Engineer: A loop phenylalanine stands out at this site on our target, a Knr4/Smi1-like domain-containing protein from Pseudomonas.

Target sequence: MDFEIFERLIDDARQRQPIWFELETDQPPNASQIQHAQQQLNCLLPDDYLRFISRHGGGFFALGTVYSLDPDSSLNLVQLNQQYAALRGQHVLFSDNGCGDLYGFAIRDGRCLPRVSIYRHDDERWSSFAPADFLQFLLAHCVNYQERT

Starting minibinder, 94 residues: MIELRFDGDKDVSIIVDEENGTFEIENKGRSVRLNAKEEQIYSDEEKRFLKSLKLDLENIARYLMTLDLEDPEILLQLKILIQIAKEISKVLKQ

Here is the predicted structure of the unmutated complex.
């Protein structure tokens, strides 16, 4: 998804329900914090994730969570990937639904694939997710966006 | 004076004293007092509790955001939780 279209849809949601956005977000990372996080993960993060976090900070974002690179956050991505190391397999965890399911980027050749995967606690395994596009996932996950035909 | 209670996974109880600008909060058998009108000093242990409490309150707030926000009681509870989360953030930056 185009990042400019994503930003317009977020702005539309903010205008319709400003209270959804009143929780404090995490601090956007600087370049050094991004480099340190990728070194700790031994993996490059997806461009759309980095662009989102650099713009919006992460943590709590409207109705959802997006793990951040803020070192002071309870929702720090590196810390949570260490905490859930037994479940992540070959993935970097970036969110959850609060019900036991985890969202992640599959790792290939030291890079995150730019697609969303899900660990479902009922199945205890990773599978594809729809929508697989990260920005479309965030619209559904954080602002209840439903694409119409 | 306003009293709020959230039972279940978070087990949070809150007493708001609007006149004095204070919040008395109990969570998981521990309690803390916040003052919006006067700066207070907190120990490192109290700050660790406040950080955990902030996360719990923010999760409750996100749940309330999915409910009927035209209900004045839901809206009141949500605004109080957001206010307390902001006050905790001020303390954690001390």
């Amino acid at each position: 998804m185009d990042f400019e279209i994503f930003e317009r849809l977020i702005d539309d949601a903010r205008q319709r329900q400003p209270i959804w956005f009143e929780l404090e977000t995490d601090q956007p990372p600087n370049a050094s914090q991004i480099q340190h996080a990728q070194q700790q993960l031994n993996c490059l993060l997806p461009d759309d994730y980095l662009r989102f976090i650099s713009r919006h900070g992460g943590g709590f974002f409207a109705l959802g969570t997006v793990y951040s690179l803020d070192p002071d956050s309870s929702l720090n991505l590196v810390q949570l990937n260490q905490q859930y190391a037994a479940l992540r397999g070959q993935h970097v965890l970036f969110s959850d639904n609060g019900c036991g399911d985890l969202y992640g980027f599959a790792i290939r050749d030291g890079r995150c694939l730019p697609r969303v995967s899900i660990y479902r606690h009922d199945d205890e395994r990773w599978s594809s997710f729809a929508p697989a596009d990260f920005l479309q996932f965030l619209l559904a996950h954080c602002v209840n966006y439903q694409e119409r035909t | 004076m306003i009293e709020l209670r959230f039972d279940g996974d978070k087990d949070v109880s809150i007493i708001v004293d609007e006149e004095n600008g204070t919040f008395e909060i109990e969570n998981k058998g521990r309690s803390v007092r916040l003052n919006a009108k006067e700066e207070q000093i907190y120990s490192d242990e109290e700050k660790r509790f406040l950080k955990s409490l902030k996360l719990d309150l923010e999760n409750i707030a996100r749940y309330l955001m999915t409910l009927d926000l035209e209900d004045p009681e839901i809206l009141l509870q949500l605004k109080i939780l957001i206010q307390i989360a902001k006050e905790i953030s001020k303390v954690l930056k001390q």

Analyst: That is target F60, which meets the binder's first helix. Every structure here, and every gain, loss or tie, is computed rather than measured.

Engineer: The first round is L55V+K93Y. Binder L55 rests against target F60, S74 and L75, while K93, on our second helix, forms a salt bridge with target E24. Should I expect binding to change?

Analyst: Yes, for the worse. V55 only grazes target S74, and Y93 has no steady partner. Either loss could be responsible.

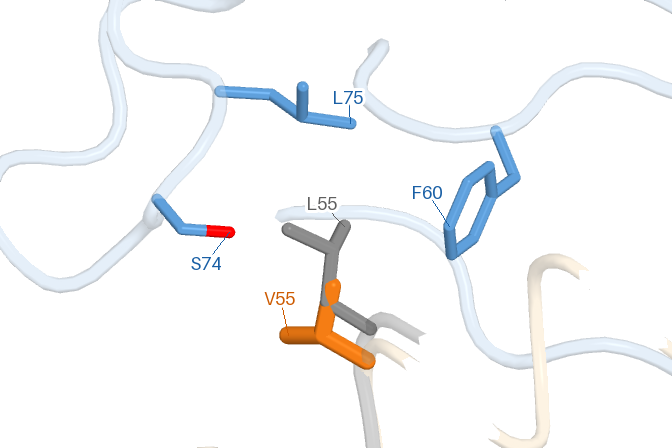
L55V beside target F60, S74 and L75, with the old side chain gray, the new orange and target residues blue. Only one of the repeated predictions is pictured each time, with dashes for its possible hydrogen bonds; the discussion ignores those that don't recur across predictions.

Engineer: Binder M65 touches target W20, L23 and L63, and its backbone hydrogen-bonds to W20. Our I82 touches target I19 and E22. Is M65W+I82N predicted to bind more tightly or more loosely?

Analyst: Far more loosely, the prediction says. No reliable pose emerges, so contacts cannot explain it.

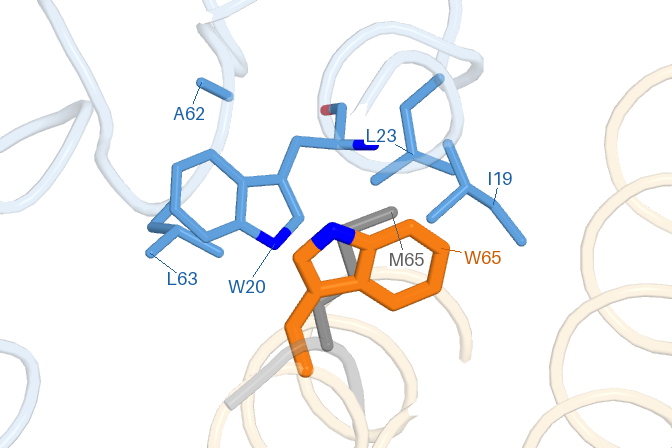
M65W laid onto the earlier pose, near target W20, L23 and L63.

Engineer: Binder K51 hydrogen-bonds to target D72's backbone, and our E58 lies against target L23 and F60. Does K51R+L55F+E58L weaken the modelled interaction?

Analyst: Yes, it is predicted to. F55 and L58 keep the old partners, but the D72 bond and binder K93's salt bridge disappear, which may be the cost.

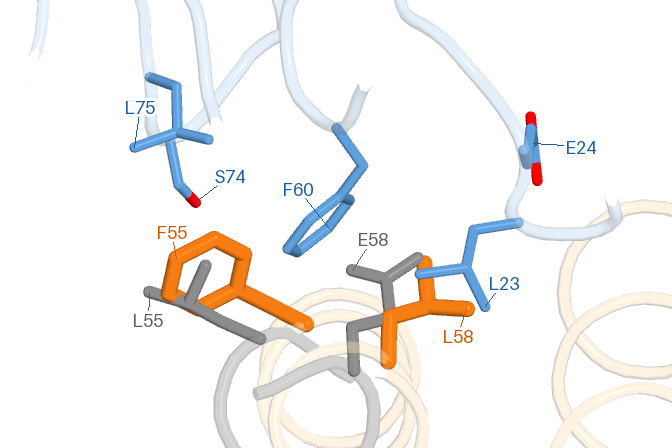
L55F and E58L near target L23, F60, S74 and L75.

Engineer: M65R+A85I+Q94R replaces the methionine and two residues without steady contacts. Would it be expected to raise or lower binding?

Analyst: Lower it sharply, by prediction. The pose is uncertain, though arginine's charge plausibly suits the methionine's nonpolar patch poorly.

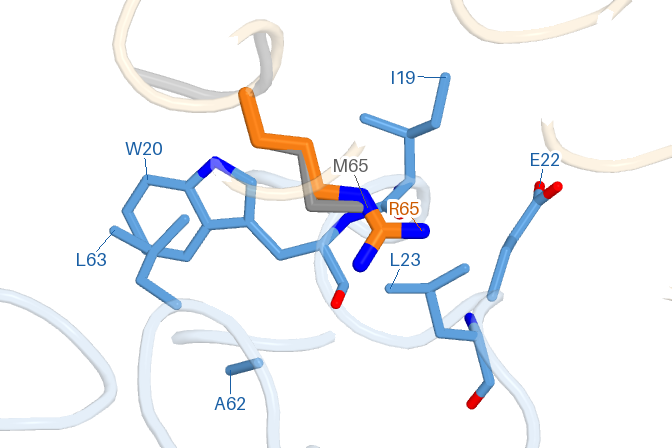
M65R laid onto the earlier pose, near target W20, L23 and L63.

Engineer: L55D+E58A alters two neighbors of target F60. Should I expect binding to stay intact, or change?

Analyst: Expect about the same, so the incumbent stays. D55 hydrogen-bonds to target S74, perhaps offsetting lost packing, and A58 still reaches target L23 and F60.

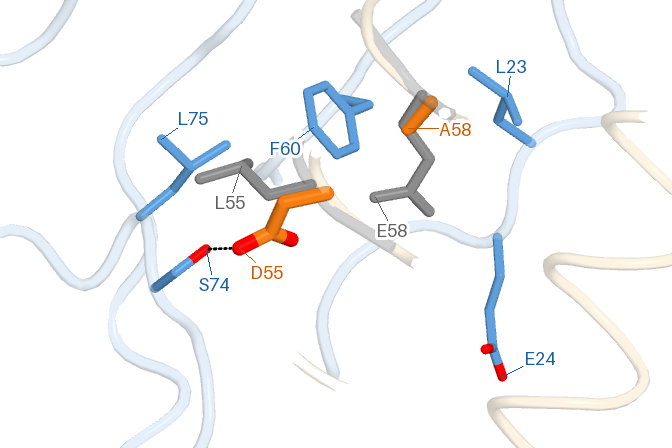
E58A and L55D near target L23, F60 and S74.

Engineer: Binder K54 pairs with target E24, and our loop residue L69 brushes target Q17, I19 and W20. Is K54R+L69T predicted to be tighter or looser?

Analyst: Neither; predicted binding is similar, and it is not kept. The salt bridge goes, while T69 meets target I19 and binder L78 leaves it. That bridge may be dispensable.

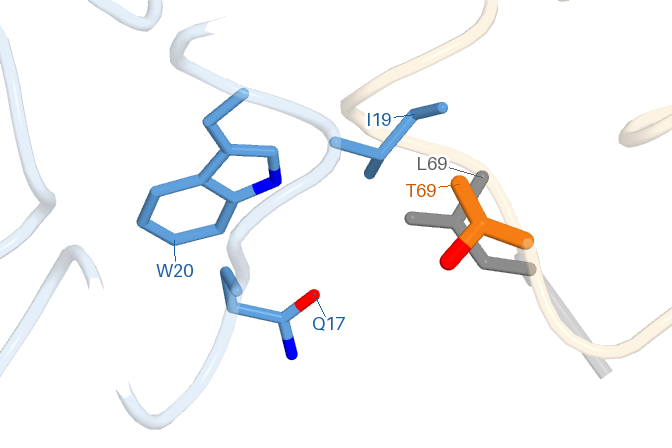
L69T beside target Q17, I19 and W20.

Engineer: L55Q+I82F replaces our leucine on target F60 and our isoleucine on target I19. Does it weaken the predicted interaction?

Analyst: Yes, greatly. F82 adds target L23 to its partners, but Q55 holds nothing steadily, and binder K51 and N59 let go of target D72 and F60 respectively. Those first-helix losses probably outweigh the gain.

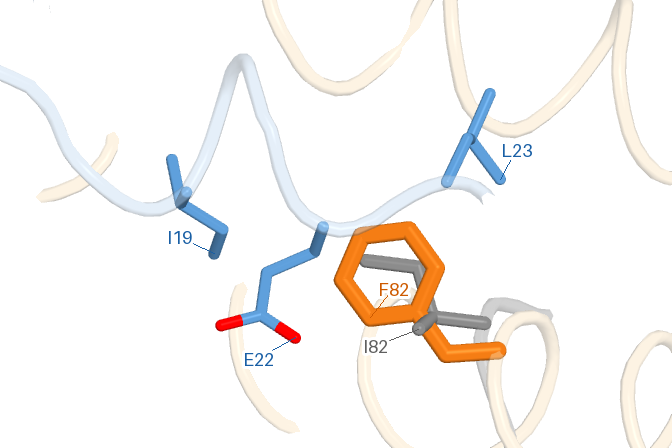
I82F beside target I19, E22 and L23.

Engineer: K51L+K93N replaces the lysines bonded to target D72 and E24. Would it be expected to raise or lower binding?

Analyst: Lower it, by prediction. Neither replacement finds a steady partner, and binder N59 leaves target F60. The lysines may help seat the helices.

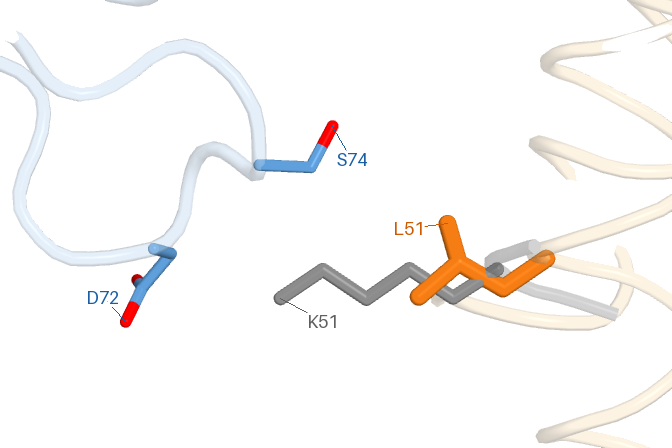
K51L near target D72 and S74.

Engineer: Binder K86 grazes target E22, while our M65 and L69 sit by target W20. Should I expect M65L+L69V+K86I to change binding?

Analyst: Yes, much for the worse. L65 loses target L23 and the W20 hydrogen bond, though it and V69 touch target I19. I86 makes no lasting contact. Methionine's flexible chain may fit best, but the mutations cannot be separated.

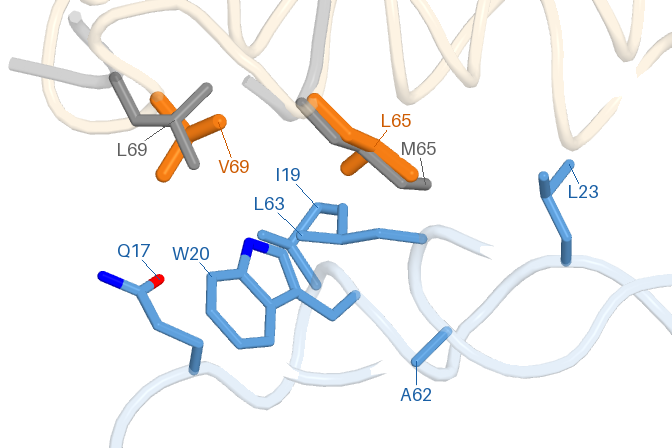
M65L and L69V near target I19, W20, L23 and L63.

Engineer: L67G+K86R changes a loop residue clear of the target and that same lysine by target E22. Is it predicted to bind more tightly or more loosely?

Analyst: More tightly, as modelled, and it becomes the incumbent. R86 hydrogen-bonds to target E22's backbone, and binder T66 and L69 settle against target L63 and I19 respectively. Arginine's reach may help, as may the flexibility of G67, which itself stays clear.

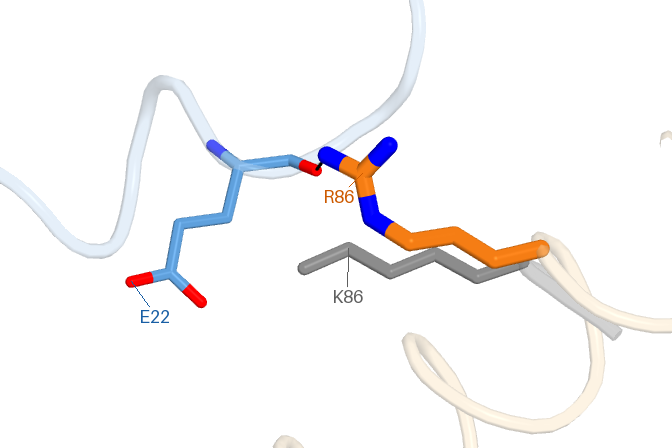
K86R beside target E22.

Engineer: Binder E58 and N59 touch target F60, and our S89 hydrogen-bonds to target E24. Does E58Y+N59W+S89Y weaken the computed interaction?

Analyst: Yes. All three rings find partners, with W59 reaching target G98, but binder K54 and R86 lose their bonds to target E24 and E22. The added bulk may shift the helices.

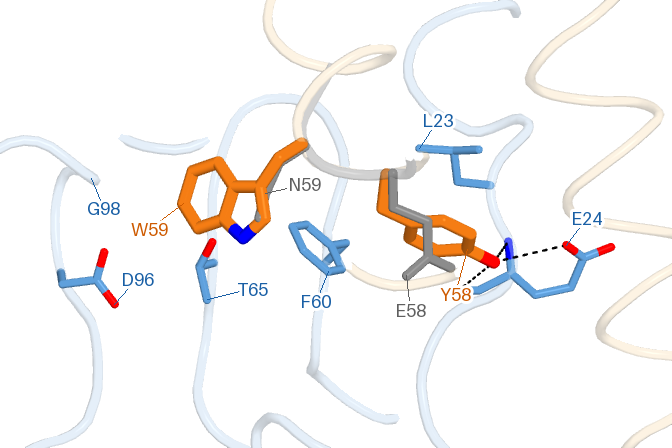
E58Y and N59W near target L23, E24, F60 and G98.

Engineer: K51N+L55E+K79R replaces two neighbors of target S74 and a lysine now without a partner. Would it be expected to raise or lower binding?

Analyst: A drop is expected. E55 hydrogen-bonds to target S74 but gives up F60 and L75, while N51 and R79 engage nothing. Losing both that packing and the bond to target D72 may explain it.

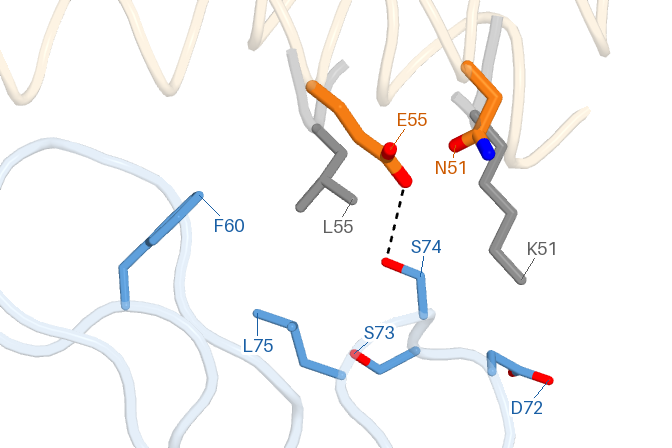
L55E and K51N near target F60, D72, S74 and L75.

Engineer: Binder L69 now rests on target I19, and our K93 still pairs with target E24. Should I expect L69D+K93Y to leave binding intact, or change it?

Analyst: Change it, for the worse. D69 hydrogen-bonds to target Q17 instead, and Y93 merely brushes target D72. Each variant so far that replaces K93 fares worse, suggesting its charge matters.

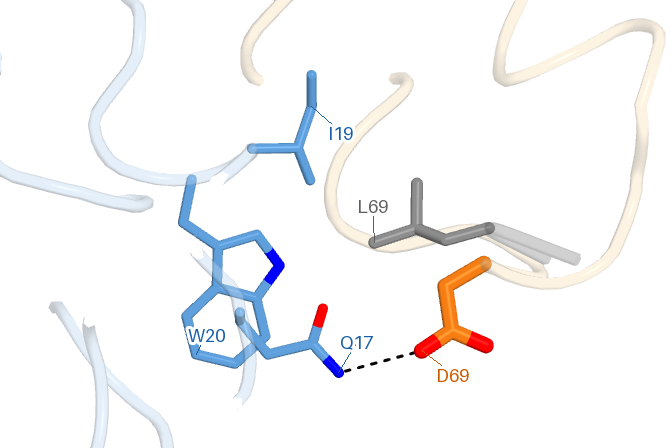
L69D beside target Q17, I19 and W20.

Engineer: L55E+L78F replaces our leucines on target F60 and I19. Is predicted binding tighter or looser than the incumbent's?

Analyst: Much looser, by prediction. F78 touches target I19 and E22, but E55 only skims target S74, and binder K51 and N59 lose contacts. Glutamate may sit poorly against nonpolar target F60 and L75.

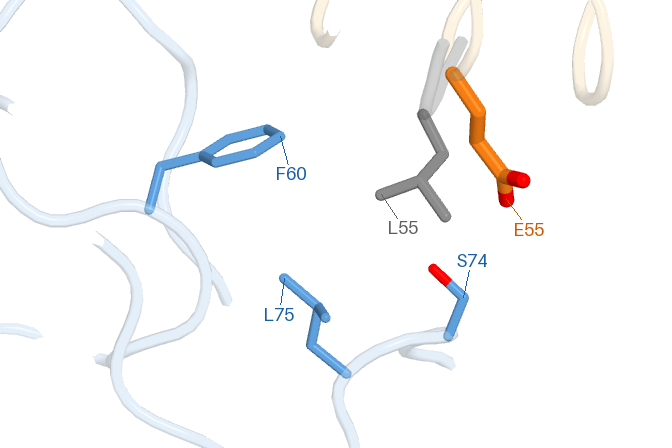
L55E beside target F60, S74 and L75.

Engineer: Binder E58 spans target L23 and F60, and our I82 leans on target E22. Does E58T+I82A weaken the modelled interaction?

Analyst: Yes, greatly. T58 loses target L23, and A82 keeps target E22. Since alanine at 58 is tolerated alongside L55D, shrinking I82 or putting a beta-branched threonine in the helix seems the likelier cause.

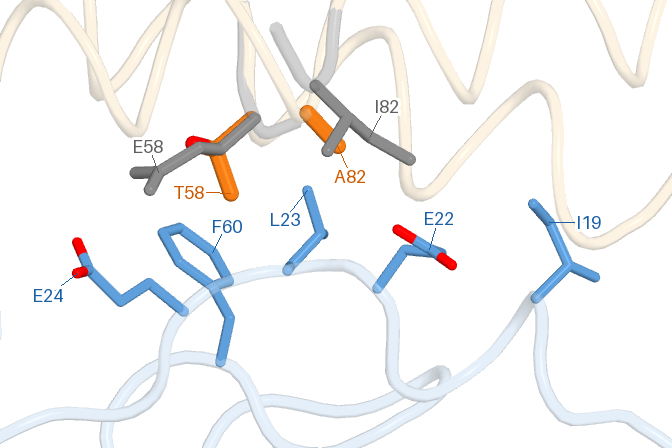
E58T and I82A near target E22, L23 and F60.

Engineer: Binder R62 touches target F60, L63 and G64 and hydrogen-bonds to L63's backbone. Our N59 meets F60 too, and K79 is free. Would N59Q+R62Q+K79Q be expected to raise or lower binding?

Analyst: Raise it, by prediction, making this the incumbent. Q62 hydrogen-bonds to the backbones of target A62 and G64 and adds L23. Q59 keeps target F60, and Q79 stays free. An amide both donates and accepts hydrogen bonds, which may suit that loop, though Q62 is not tested alone.

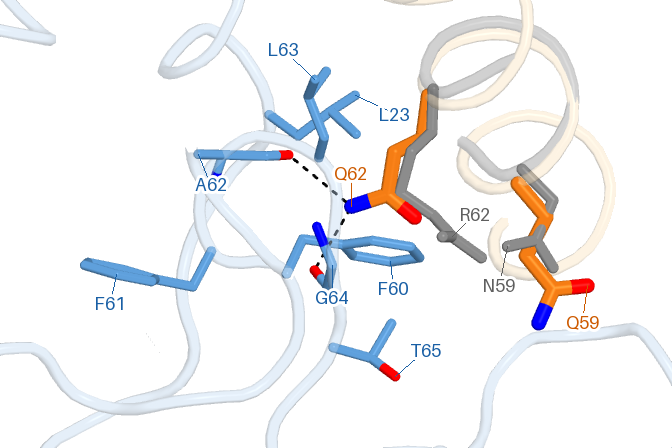
R62Q and N59Q near target F60, A62, L63 and G64.

Engineer: Binder R86 now also forms a salt bridge with target E22, and our L55 still covers target F60, S74 and L75. Should I expect L55I+R86L to change binding?

Analyst: Yes, for the worse. I55 keeps the same partners, while L86 loses target E22, the more likely cause.

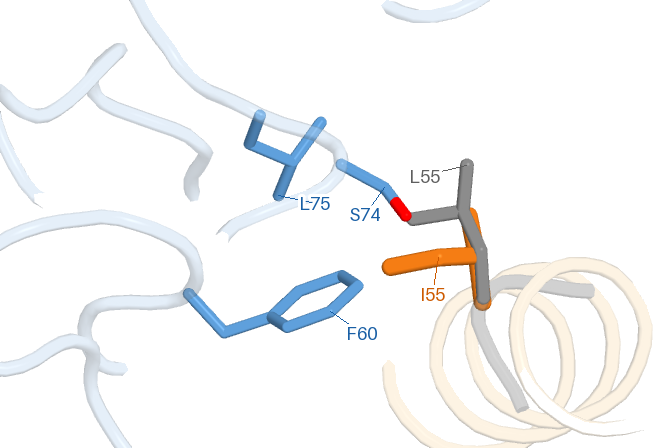
L55I beside target F60, S74 and L75.

Engineer: E58H+Q62F+R86Y replaces our glutamate near like-charged target E24, the glutamine on the target loop and the arginine on target E22. Is it predicted to bind more tightly or more loosely?

Analyst: Far more loosely, as computed. No dependable pose shows why, though rings may crowd the site while removing hydrogen bonds.

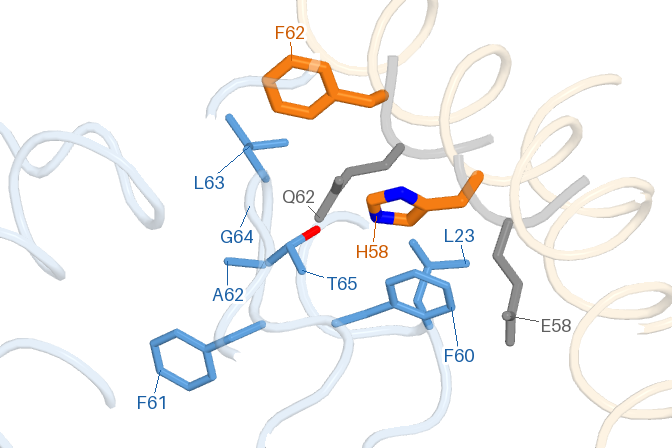
Q62F and E58H laid onto the earlier pose, near target L23, F60, A62 and G64.

Engineer: Which design comes out best?

Analyst: The one carrying L67G+K86R and N59Q+R62Q+K79Q. It is predicted to bind better than the start, with a confidently modelled interface.

Final sequence: MIELRFDGDKDVSIIVDEENGTFEIENKGRSVRLNAKEEQIYSDEEKRFLKSLKLDLEQIAQYLMTGDLEDPEILLQLQILIQIAREISKVLKQ

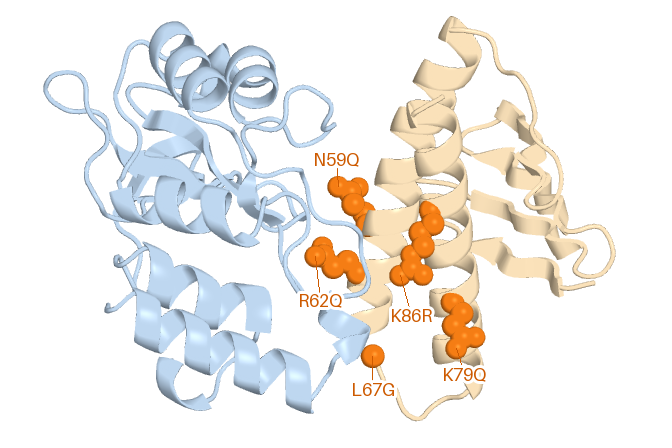
The final complex, target pale blue and binder pale orange, with side chains that differ from the start as orange spheres.

Engineer: What does this target want from a binder?

Analyst: The predictions favor a nonpolar center, with binder L55 against target F60 and L75, and binder M65 against target I19, W20 and L23. They favor glutamines at binder 59 and 62, one on target F60 and the other bonding to the loop backbone. Around the edge they favor long, positive side chains: binder K51 at target D72's backbone, R86 at target E22 and K93 at target E24.

They disfavor variants that replace M65 or I82, strip those edge contacts, or add aromatic bulk. Binder 54 and 69 seem more forgiving, and L55D is tolerated with E58A. Because the mutations always come in groups, each single-position preference remains an inference.